# Fitting a minibinder to a GmrSD domain protein

The surface this binder covers is mostly helical: a stretch of leucines, an isoleucine and a valine, bordered by charged side chains and a loop that carries a tryptophan. It belongs to a GmrSD restriction endonucleases C-terminal domain-containing protein from Cyanobacteriota. The binder, a 64-residue minibinder, lays two helices across it.

Target sequence: MQGIINQPVYSNSLIDRAKLLLGTIEASLTKEQVNPKDLTVEHVMPQKLKKEWQEMLGKNHGTIHKKLLHTLGNLTLTGYNSELSNKPFEEKLRLLRASNLTLNQYFQKVDVWNEEAIISRAKYLTERAVKVWPR

Starting binder: DEEGDEDSEEERKRLLEELKELERQIKRLIRRLERRGGDPERYEVAEFLYKNLPKLVEILKERQ

Predicted starting complex, target first:
Amino acid sequence: MQGIINQPVYSNSLIDRAKLLLGTIEASLTKEQVNPKDLTVEHVMPQKLKKEWQEMLGKNHGTIHKKLLHTLGNLTLTGYNSELSNKPFEEKLRLLRASNLTLNQYFQKVDVWNEEAIISRAKYLTERAVKVWPR
Amino acid sequence: DEEGDEDSEEERKRLLEELKELERQIKRLIRRLERRGGDPERYEVAEFLYKNLPKLVEILKERQ
């Protein structure tokens, strides 16, 4: 009865679409083949904000979290079998900087993961996507 | 090395303008894909971007 809403052609979740986009971007940045099945989507700012995250994000941490948690800029790919999950940003950053994925080289220049940083990464990822898609 | 709120505000304005330009580019891409009948996966991802960019633009416009 709900014509457009019931379209089966986009049964993808947000995470599935993000993984496809991020994987496509990674493939465009390197000539190495990357198997998407070995990759998982990681929330850099985690779903649970512990005190270290709240202190880094500042007094607006609740608002920032609600607005940006599930946005493209807060998502990346990892090939780790270990959980990054709720770890403080400095620990996540260390692991992201050690990643073999070219997508994660972005984190070499990142020192803080605040609202502007998340939105800046979304811009970066979108710029790459625009260059990949016109083919 | 004198960082202040003024530098942060200018960066926010630059980021806002760049996101607006990307929004226009994504809209053009979607229209091109609709006319030419591109890969369904590409179209779905382009639509995902088109829906997400306005959210980010609005966040930056609201000050923070």

Every structure and effect on binding here is a computational prediction, with nothing measured. Each round changes the baseline, meaning the best design so far.

## Round 1: R42K, L49M and E62R

How should a variant with R42K, L49M and E62R rank against the baseline? Below it, by prediction.

In the binder's second helix, Arg42 lies against target Trp133 and hydrogen-bonds to the backbone of target Arg135. Binder Leu49 touches target Leu21 and Thr126, and binder Glu62 forms a salt bridge with target Lys67. The variant cannot be placed reliably, so its contacts offer no explanation. The starting design stays.

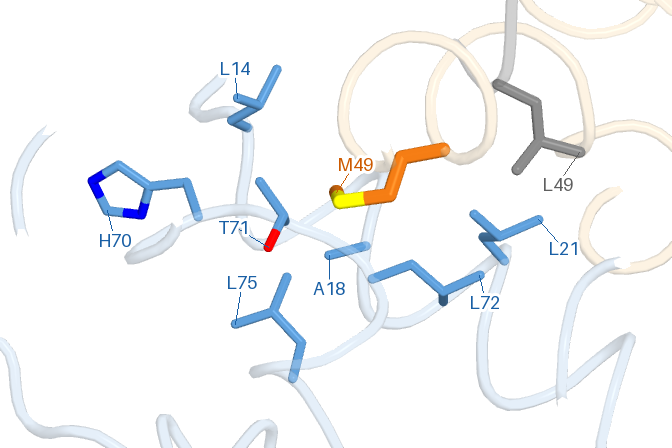
L49M near target Leu21 and Leu72, with the old side chain gray, the new one orange and target residues blue. In every panel, a dashed line is a polar contact in that particular model; only those that persist from model to model count as bonds in the text.

## Round 2: N52Q

If the baseline acquires N52Q, which way does binding move? Upward, the prediction says.

Asn52, in the binder's second helix, only grazes target Thr71 and Leu72. Glutamine rests against Leu72 and hydrogen-bonds to its backbone. Its extra methylene probably brings the amide within reach of that target loop. N52Q is carried forward.

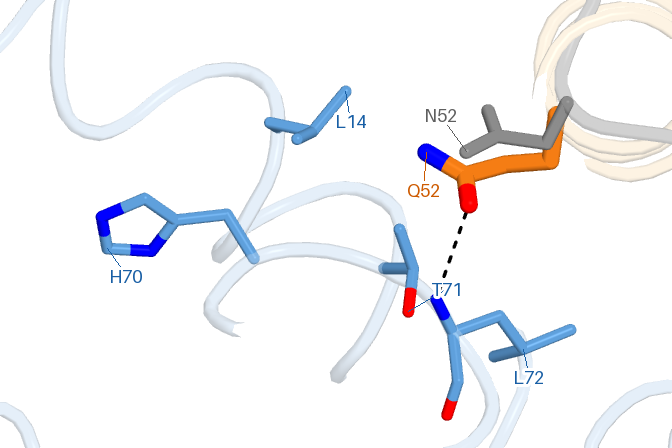
N52Q beside target His70, Thr71 and Leu72.

## Round 3: Q52Y and I59E

Is there any binding penalty from Q52Y and I59E? Yes, a large one is predicted.

Tyrosine replaces the binder amide that bonds to target Leu72, while glutamate puts a charge where binder Ile59 meets target Lys67 and Leu68. Either could hurt, but the variant has no trustworthy placement to inspect. Both are dropped.

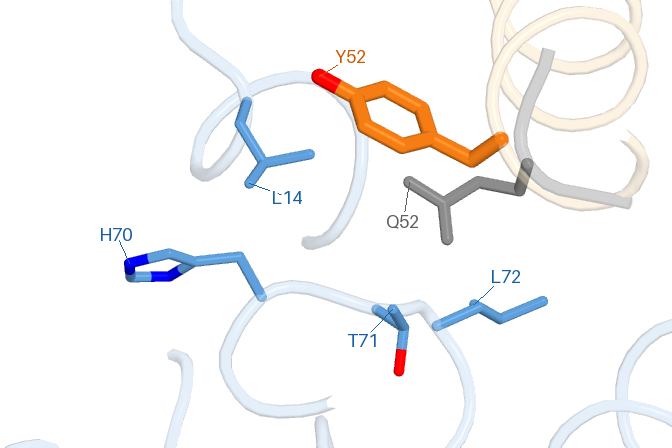
Q52Y with target Leu14, Thr71 and Leu72.

## Round 4: L29I and V45Q

What is the outcome of L29I with V45Q? Improved binding, as modelled.

In the binder's first helix, Ile29 keeps leucine's contact with target Trp133 and adds Val130. In the second, Gln45 touches target Leu21 and Trp133 as valine does, and adds hydrogen bonds to Thr24 and Trp133. Binder Ile26, Ala46 and Leu49 also settle against the tryptophan, though a few contacts elsewhere lapse. Enclosing that ring more fully may explain the gain. Both changes are kept.

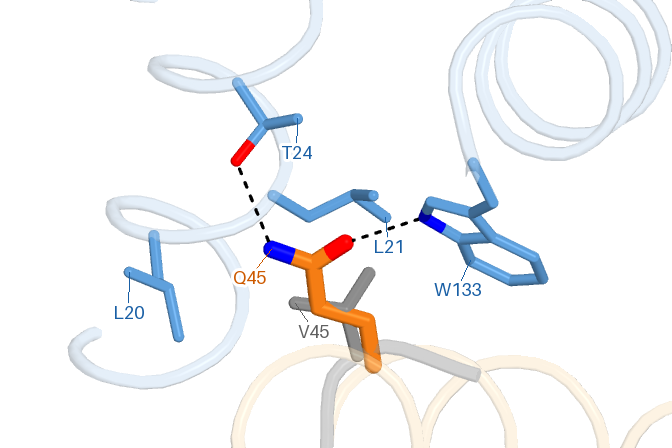
V45Q among target Leu20, Leu21, Thr24 and Trp133.

## Round 5: Q45M

Might the Q45M variant bind more poorly? No, binding is expected to be similar.

Binder Met45 gives up both hydrogen bonds but lies against target Leu20, Leu21, Thr24 and Trp133. Broader nonpolar contact seems to compensate, so the bonds look replaceable. The baseline keeps Gln45.

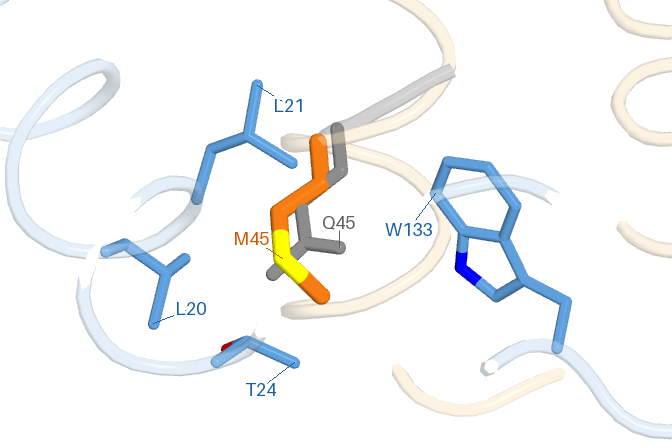
Q45M among target Leu20, Leu21, Thr24 and Trp133.

## Round 6: E11R and R12M

If built, would a variant with E11R and R12M beat the baseline? Most likely yes, by the computation.

Early in the binder's first helix, Glu11 has no lasting partner, whereas Arg11 forms a salt bridge with target Glu116. Binder Met12 also leans on Glu116. The bridge from binder Arg12 to target Glu115 goes, but binder Arg63 takes it over. Pairing both target acids plausibly helps, and the two changes join the baseline together.

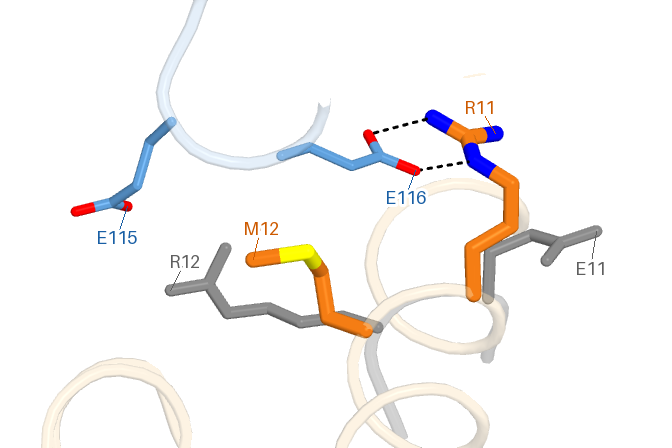
E11R and R12M beside target Glu115 and Glu116.

## Round 7: R36E, R42K and K51E

Where do R36E, R42K and K51E place the design relative to the baseline? Above it in predicted binding.

Binder Lys51 sits near target Arg17, positive against positive, and Glu51 turns that repulsion into a salt bridge. Binder Lys42 stays on target Trp133 and bonds to the backbone of Pro134. Binder Arg36 skims target Arg135, while Glu36 has no consistent contact. The new charge pair is an appealing explanation, though it is not tested alone. All three are kept.

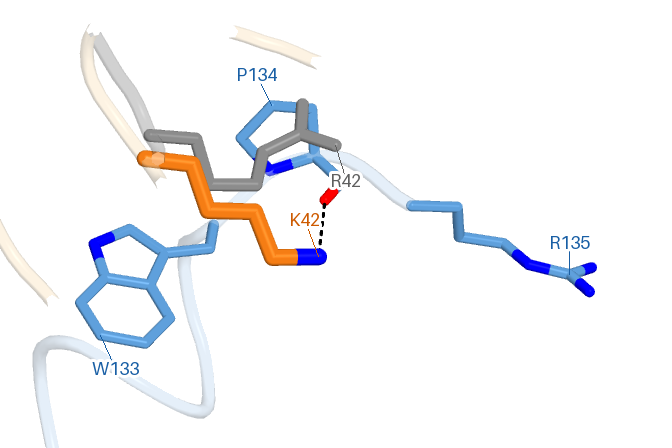
R42K beside target Trp133, Pro134 and Arg135.

## Round 8: E44L and L56E

Suppose the baseline takes on E44L and L56E: where does binding go? Sharply downward, in the prediction.

Binder Leu56 rests on target Thr71 and Ile119. Glu56 gains a hydrogen bond to that threonine but presses a charge against nonpolar target Ile119 and Ala122, where shedding water is probably costly. Binder position 44 meanwhile shifts from target Leu20 to Tyr10. Neither change is kept.

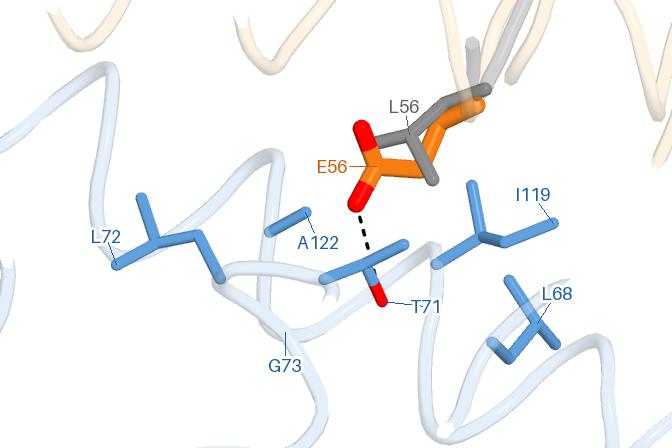
L56E among target Thr71, Ile119 and Ala122.

## Round 9: L15D and I29Y

Do L15D and I29Y cost any binding? Yes, there is a computed penalty.

Binder Leu15 lies on target Ile119 and Lys123, while Asp15 offers only a salt bridge to the lysine. Binder Tyr29 keeps target Trp133 and bonds to the Pro134 backbone, but leaves Val130. The new polar links apparently fail to repay the lost packing. The baseline stands.

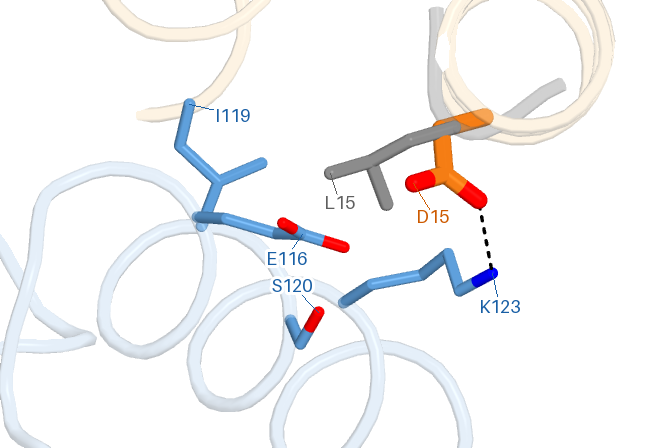
L15D near target Glu116, Ile119 and Lys123.

## Round 10: E18A

How does E18A turn out? Its predicted binding is impaired.

Binder Glu18 both touches target Lys123 and pairs with its charge. Alanine keeps the touch but loses the salt bridge, and distant contacts with target Pro134 and Leu20 fade too. This single change suggests that the charge pair matters, and Glu18 stays.

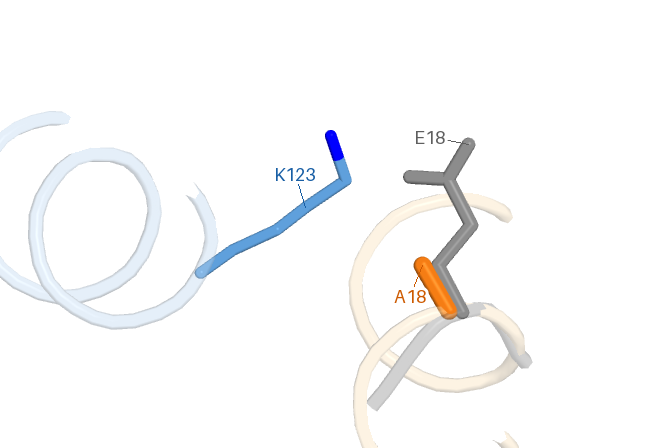
E18A beside target Lys123.

## Round 11: E18D and Q45W

Might E18D with Q45W bind less well? Yes, much poorer binding is expected.

Binder Asp18 preserves the bridge to target Lys123. Binder Trp45 reaches target Ala129 but loses Leu20 and the hydrogen bonds to Thr24 and Trp133. Since methionine manages without those bonds, the ring's bulk is the likelier problem, although the shorter acid may contribute. Both are discarded.

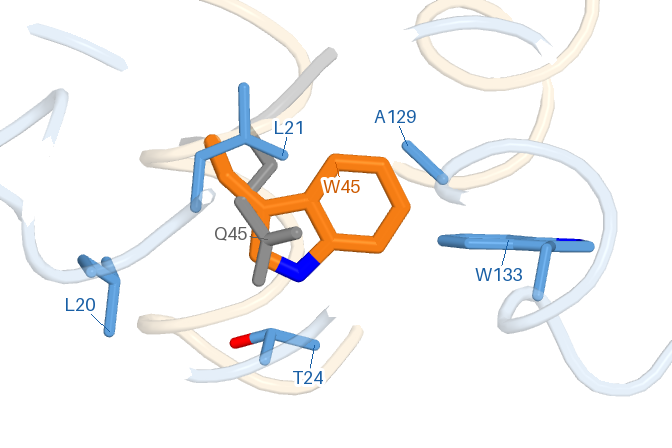
Q45W among target Leu21, Thr24, Ala129 and Trp133.

## Round 12: R11D and L19Y

Would a binder made with R11D and L19Y outdo the baseline? Probably not; it is predicted to fall far short.

Binder Asp11 replaces the salt bridge to target Glu116 with a like-charge encounter. Binder Leu19 touches only target Lys123, whereas Tyr19 adds Ile119, Ala122 and backbone hydrogen bonds. Yet binder Leu15, Leu22 and Ile26 each lose a contact, as if the ring wedges the first helix away. Neither change survives.

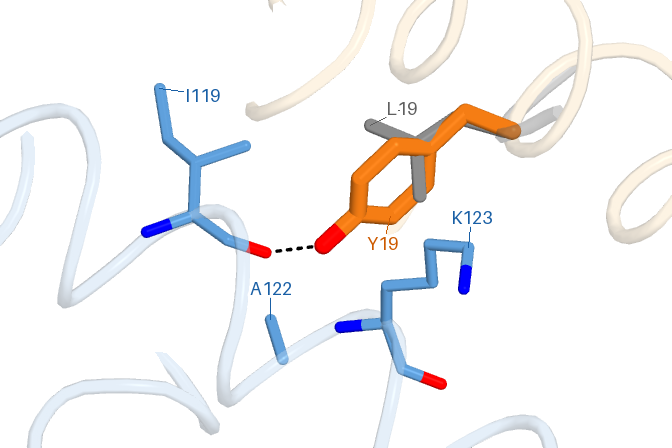
L19Y against target Ile119, Ala122 and Lys123.

## Round 13: G38D and Q52L

How does a variant with G38D and Q52L rank? Below the baseline in modelled binding.

Binder loop position 38 makes no lasting contact either way. Binder Leu52 still touches target Leu72 but cannot bond to its backbone, and it loses Thr71. The missing amide is the more likely cause, in keeping with round 2. The baseline is unchanged.

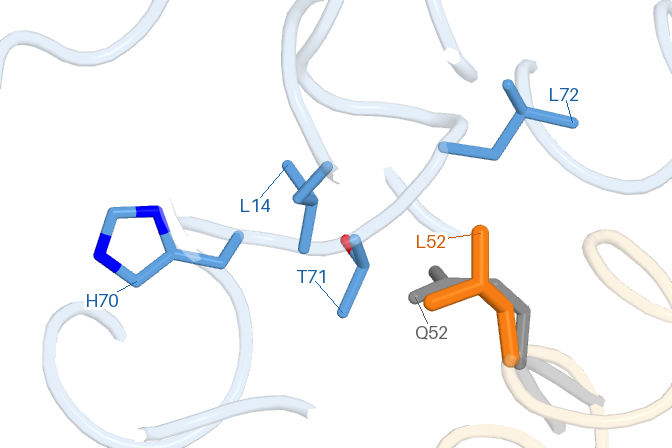
Q52L beside target Thr71 and Leu72.

## Round 14: Y43T, E44M and L53T

With Y43T, E44M and L53T added, which direction would binding take? Most likely downward, as computed.

Binder position 43 has no steady partner, and position 53 only brushes target Thr126, before and after. Binder Met44 keeps target Leu20 and adds Arg17. These local contacts do not explain the decline, though binder Ile26 loses its hold on target Thr126 and Trp133, and threonine generally suits helices poorly. All three are dropped.

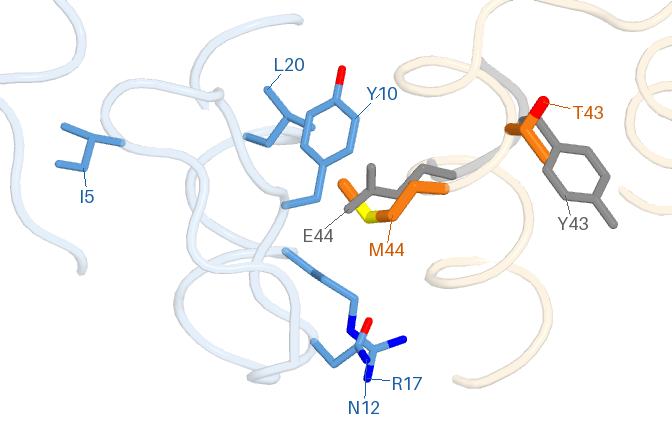
E44M and Y43T with target Tyr10, Arg17 and Leu20.

## Round 15: E62K

Any binding penalty from E62K? None is predicted, and no bonus either.

Binder Glu62 pairs with target Lys67, and Lys62 puts a like charge there instead. The contacts alone would suggest a loss. Perhaps water screens this pair, which lies near the binder's end. The baseline retains Glu62.

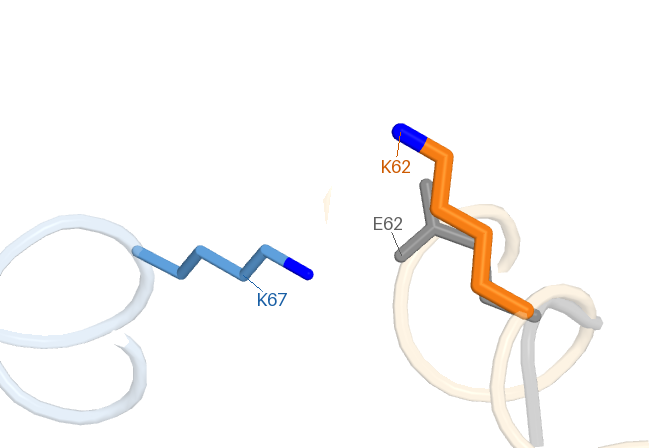
E62K beside target Lys67.

## Round 16: I26V, E44D and F48I

What do I26V, E44D and F48I do to binding? They are predicted to impair it.

All three binder side chains shrink. Phe48 spans target Leu14, Arg17, Ala18 and Leu21, whereas isoleucine reaches only Arg17. Binder Val26 loses target Trp133 and scarcely meets Thr126, and binder Asp44 leaves target Leu20. Thinner coverage probably explains the loss, and none is kept.

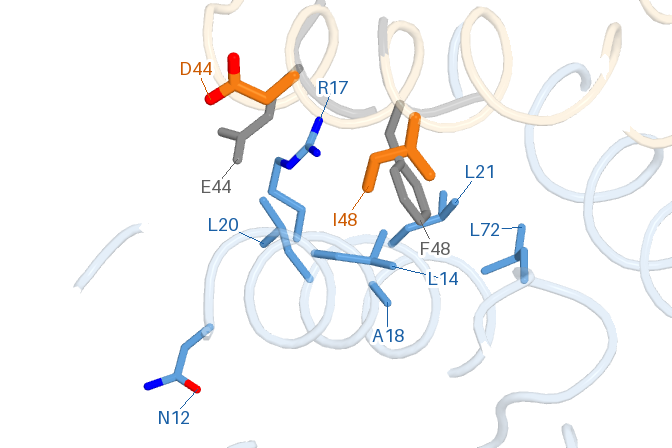
F48I and E44D near target Leu14, Arg17, Leu20 and Leu21.

## Round 17: L22A and Q45E

Could L22A with Q45E weaken binding? Yes, it is expected to be far weaker.

Binder Leu22 lies across target Lys123, Thr126 and Glu127, while alanine hardly reaches the threonine. Binder Glu45 keeps glutamine's contacts, hydrogen bonds included, but brings a charge among target Leu20, Leu21 and Trp133. The gap, the charge or both may be responsible. The baseline holds.

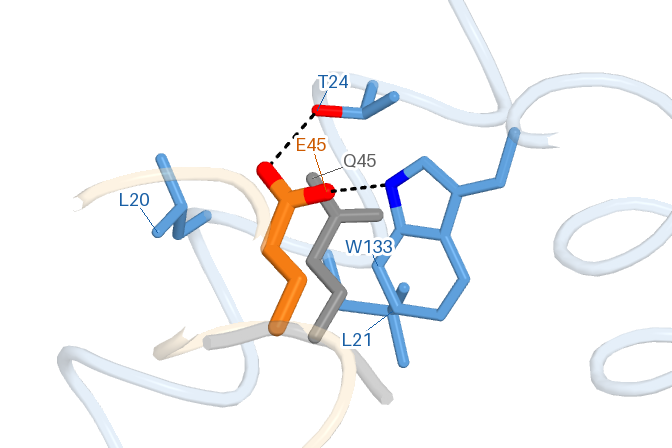
Q45E among target Leu20, Leu21, Thr24 and Trp133.

## Round 18: R32D and Q52N

Assuming it were built, would a variant with R32D and Q52N beat the baseline? Probably not; its computed binding is far worse.

Binder Arg32 is near target Arg135, so an acid there looks reasonable, while Q52N shortens the side chain that bonds to target Leu72. No dependable bound arrangement emerges, leaving the size of the loss unexplained. Both are dropped.

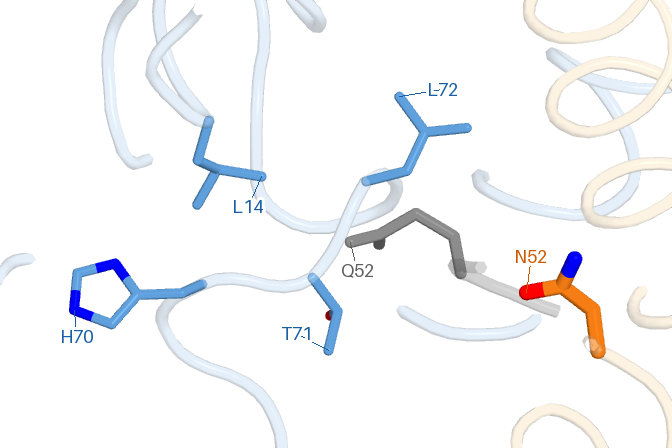
Q52N, with the variant laid onto the earlier design's pose, near target Thr71 and Leu72.

## The resulting design

The overall best is the baseline from round 7, carrying E11R, R12M, L29I, R36E, R42K, V45Q, K51E and N52Q. It is predicted to bind far better than the start, with a confidently modelled interface.

Final binder: DEEGDEDSEERMKRLLEELKELERQIKRIIRRLEREGGDPEKYEQAEFLYEQLPKLVEILKERQ

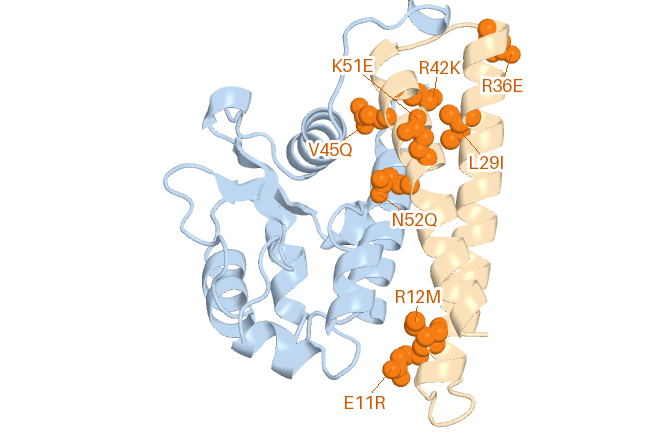
The whole final complex, with the target pale blue, the binder pale orange and side chains that differ from the start as orange spheres.

## What this target wants

The predictions favor a well-filled nonpolar core. Binder Leu15, Leu19, Leu22 and Leu56 follow the target helix from Ile119 to Glu127, binder Phe48 covers the patch around target Leu21, and binder Ile26, Ile29 and Leu49 surround target Trp133.

They also favor glutamine at binder position 52, long enough to bond to the backbone of target Leu72, and a neutral, flexible glutamine or methionine at position 45. Around the edge they prefer complementary charges: binder Glu18 for target Lys123 and, on evidence from combined changes, binder Arg11 for target Glu116 and binder Glu51 for target Arg17. The charge at binder position 62 seems to matter little.

The predictions discourage acids at binder positions 15, 45 and 56, large rings at 19, 45 and 52, and smaller side chains at 22, 26 and 48. Each of these warnings is inferred from changes made in groups, but together they suggest that a new polar contact seldom repays disturbed packing on this surface.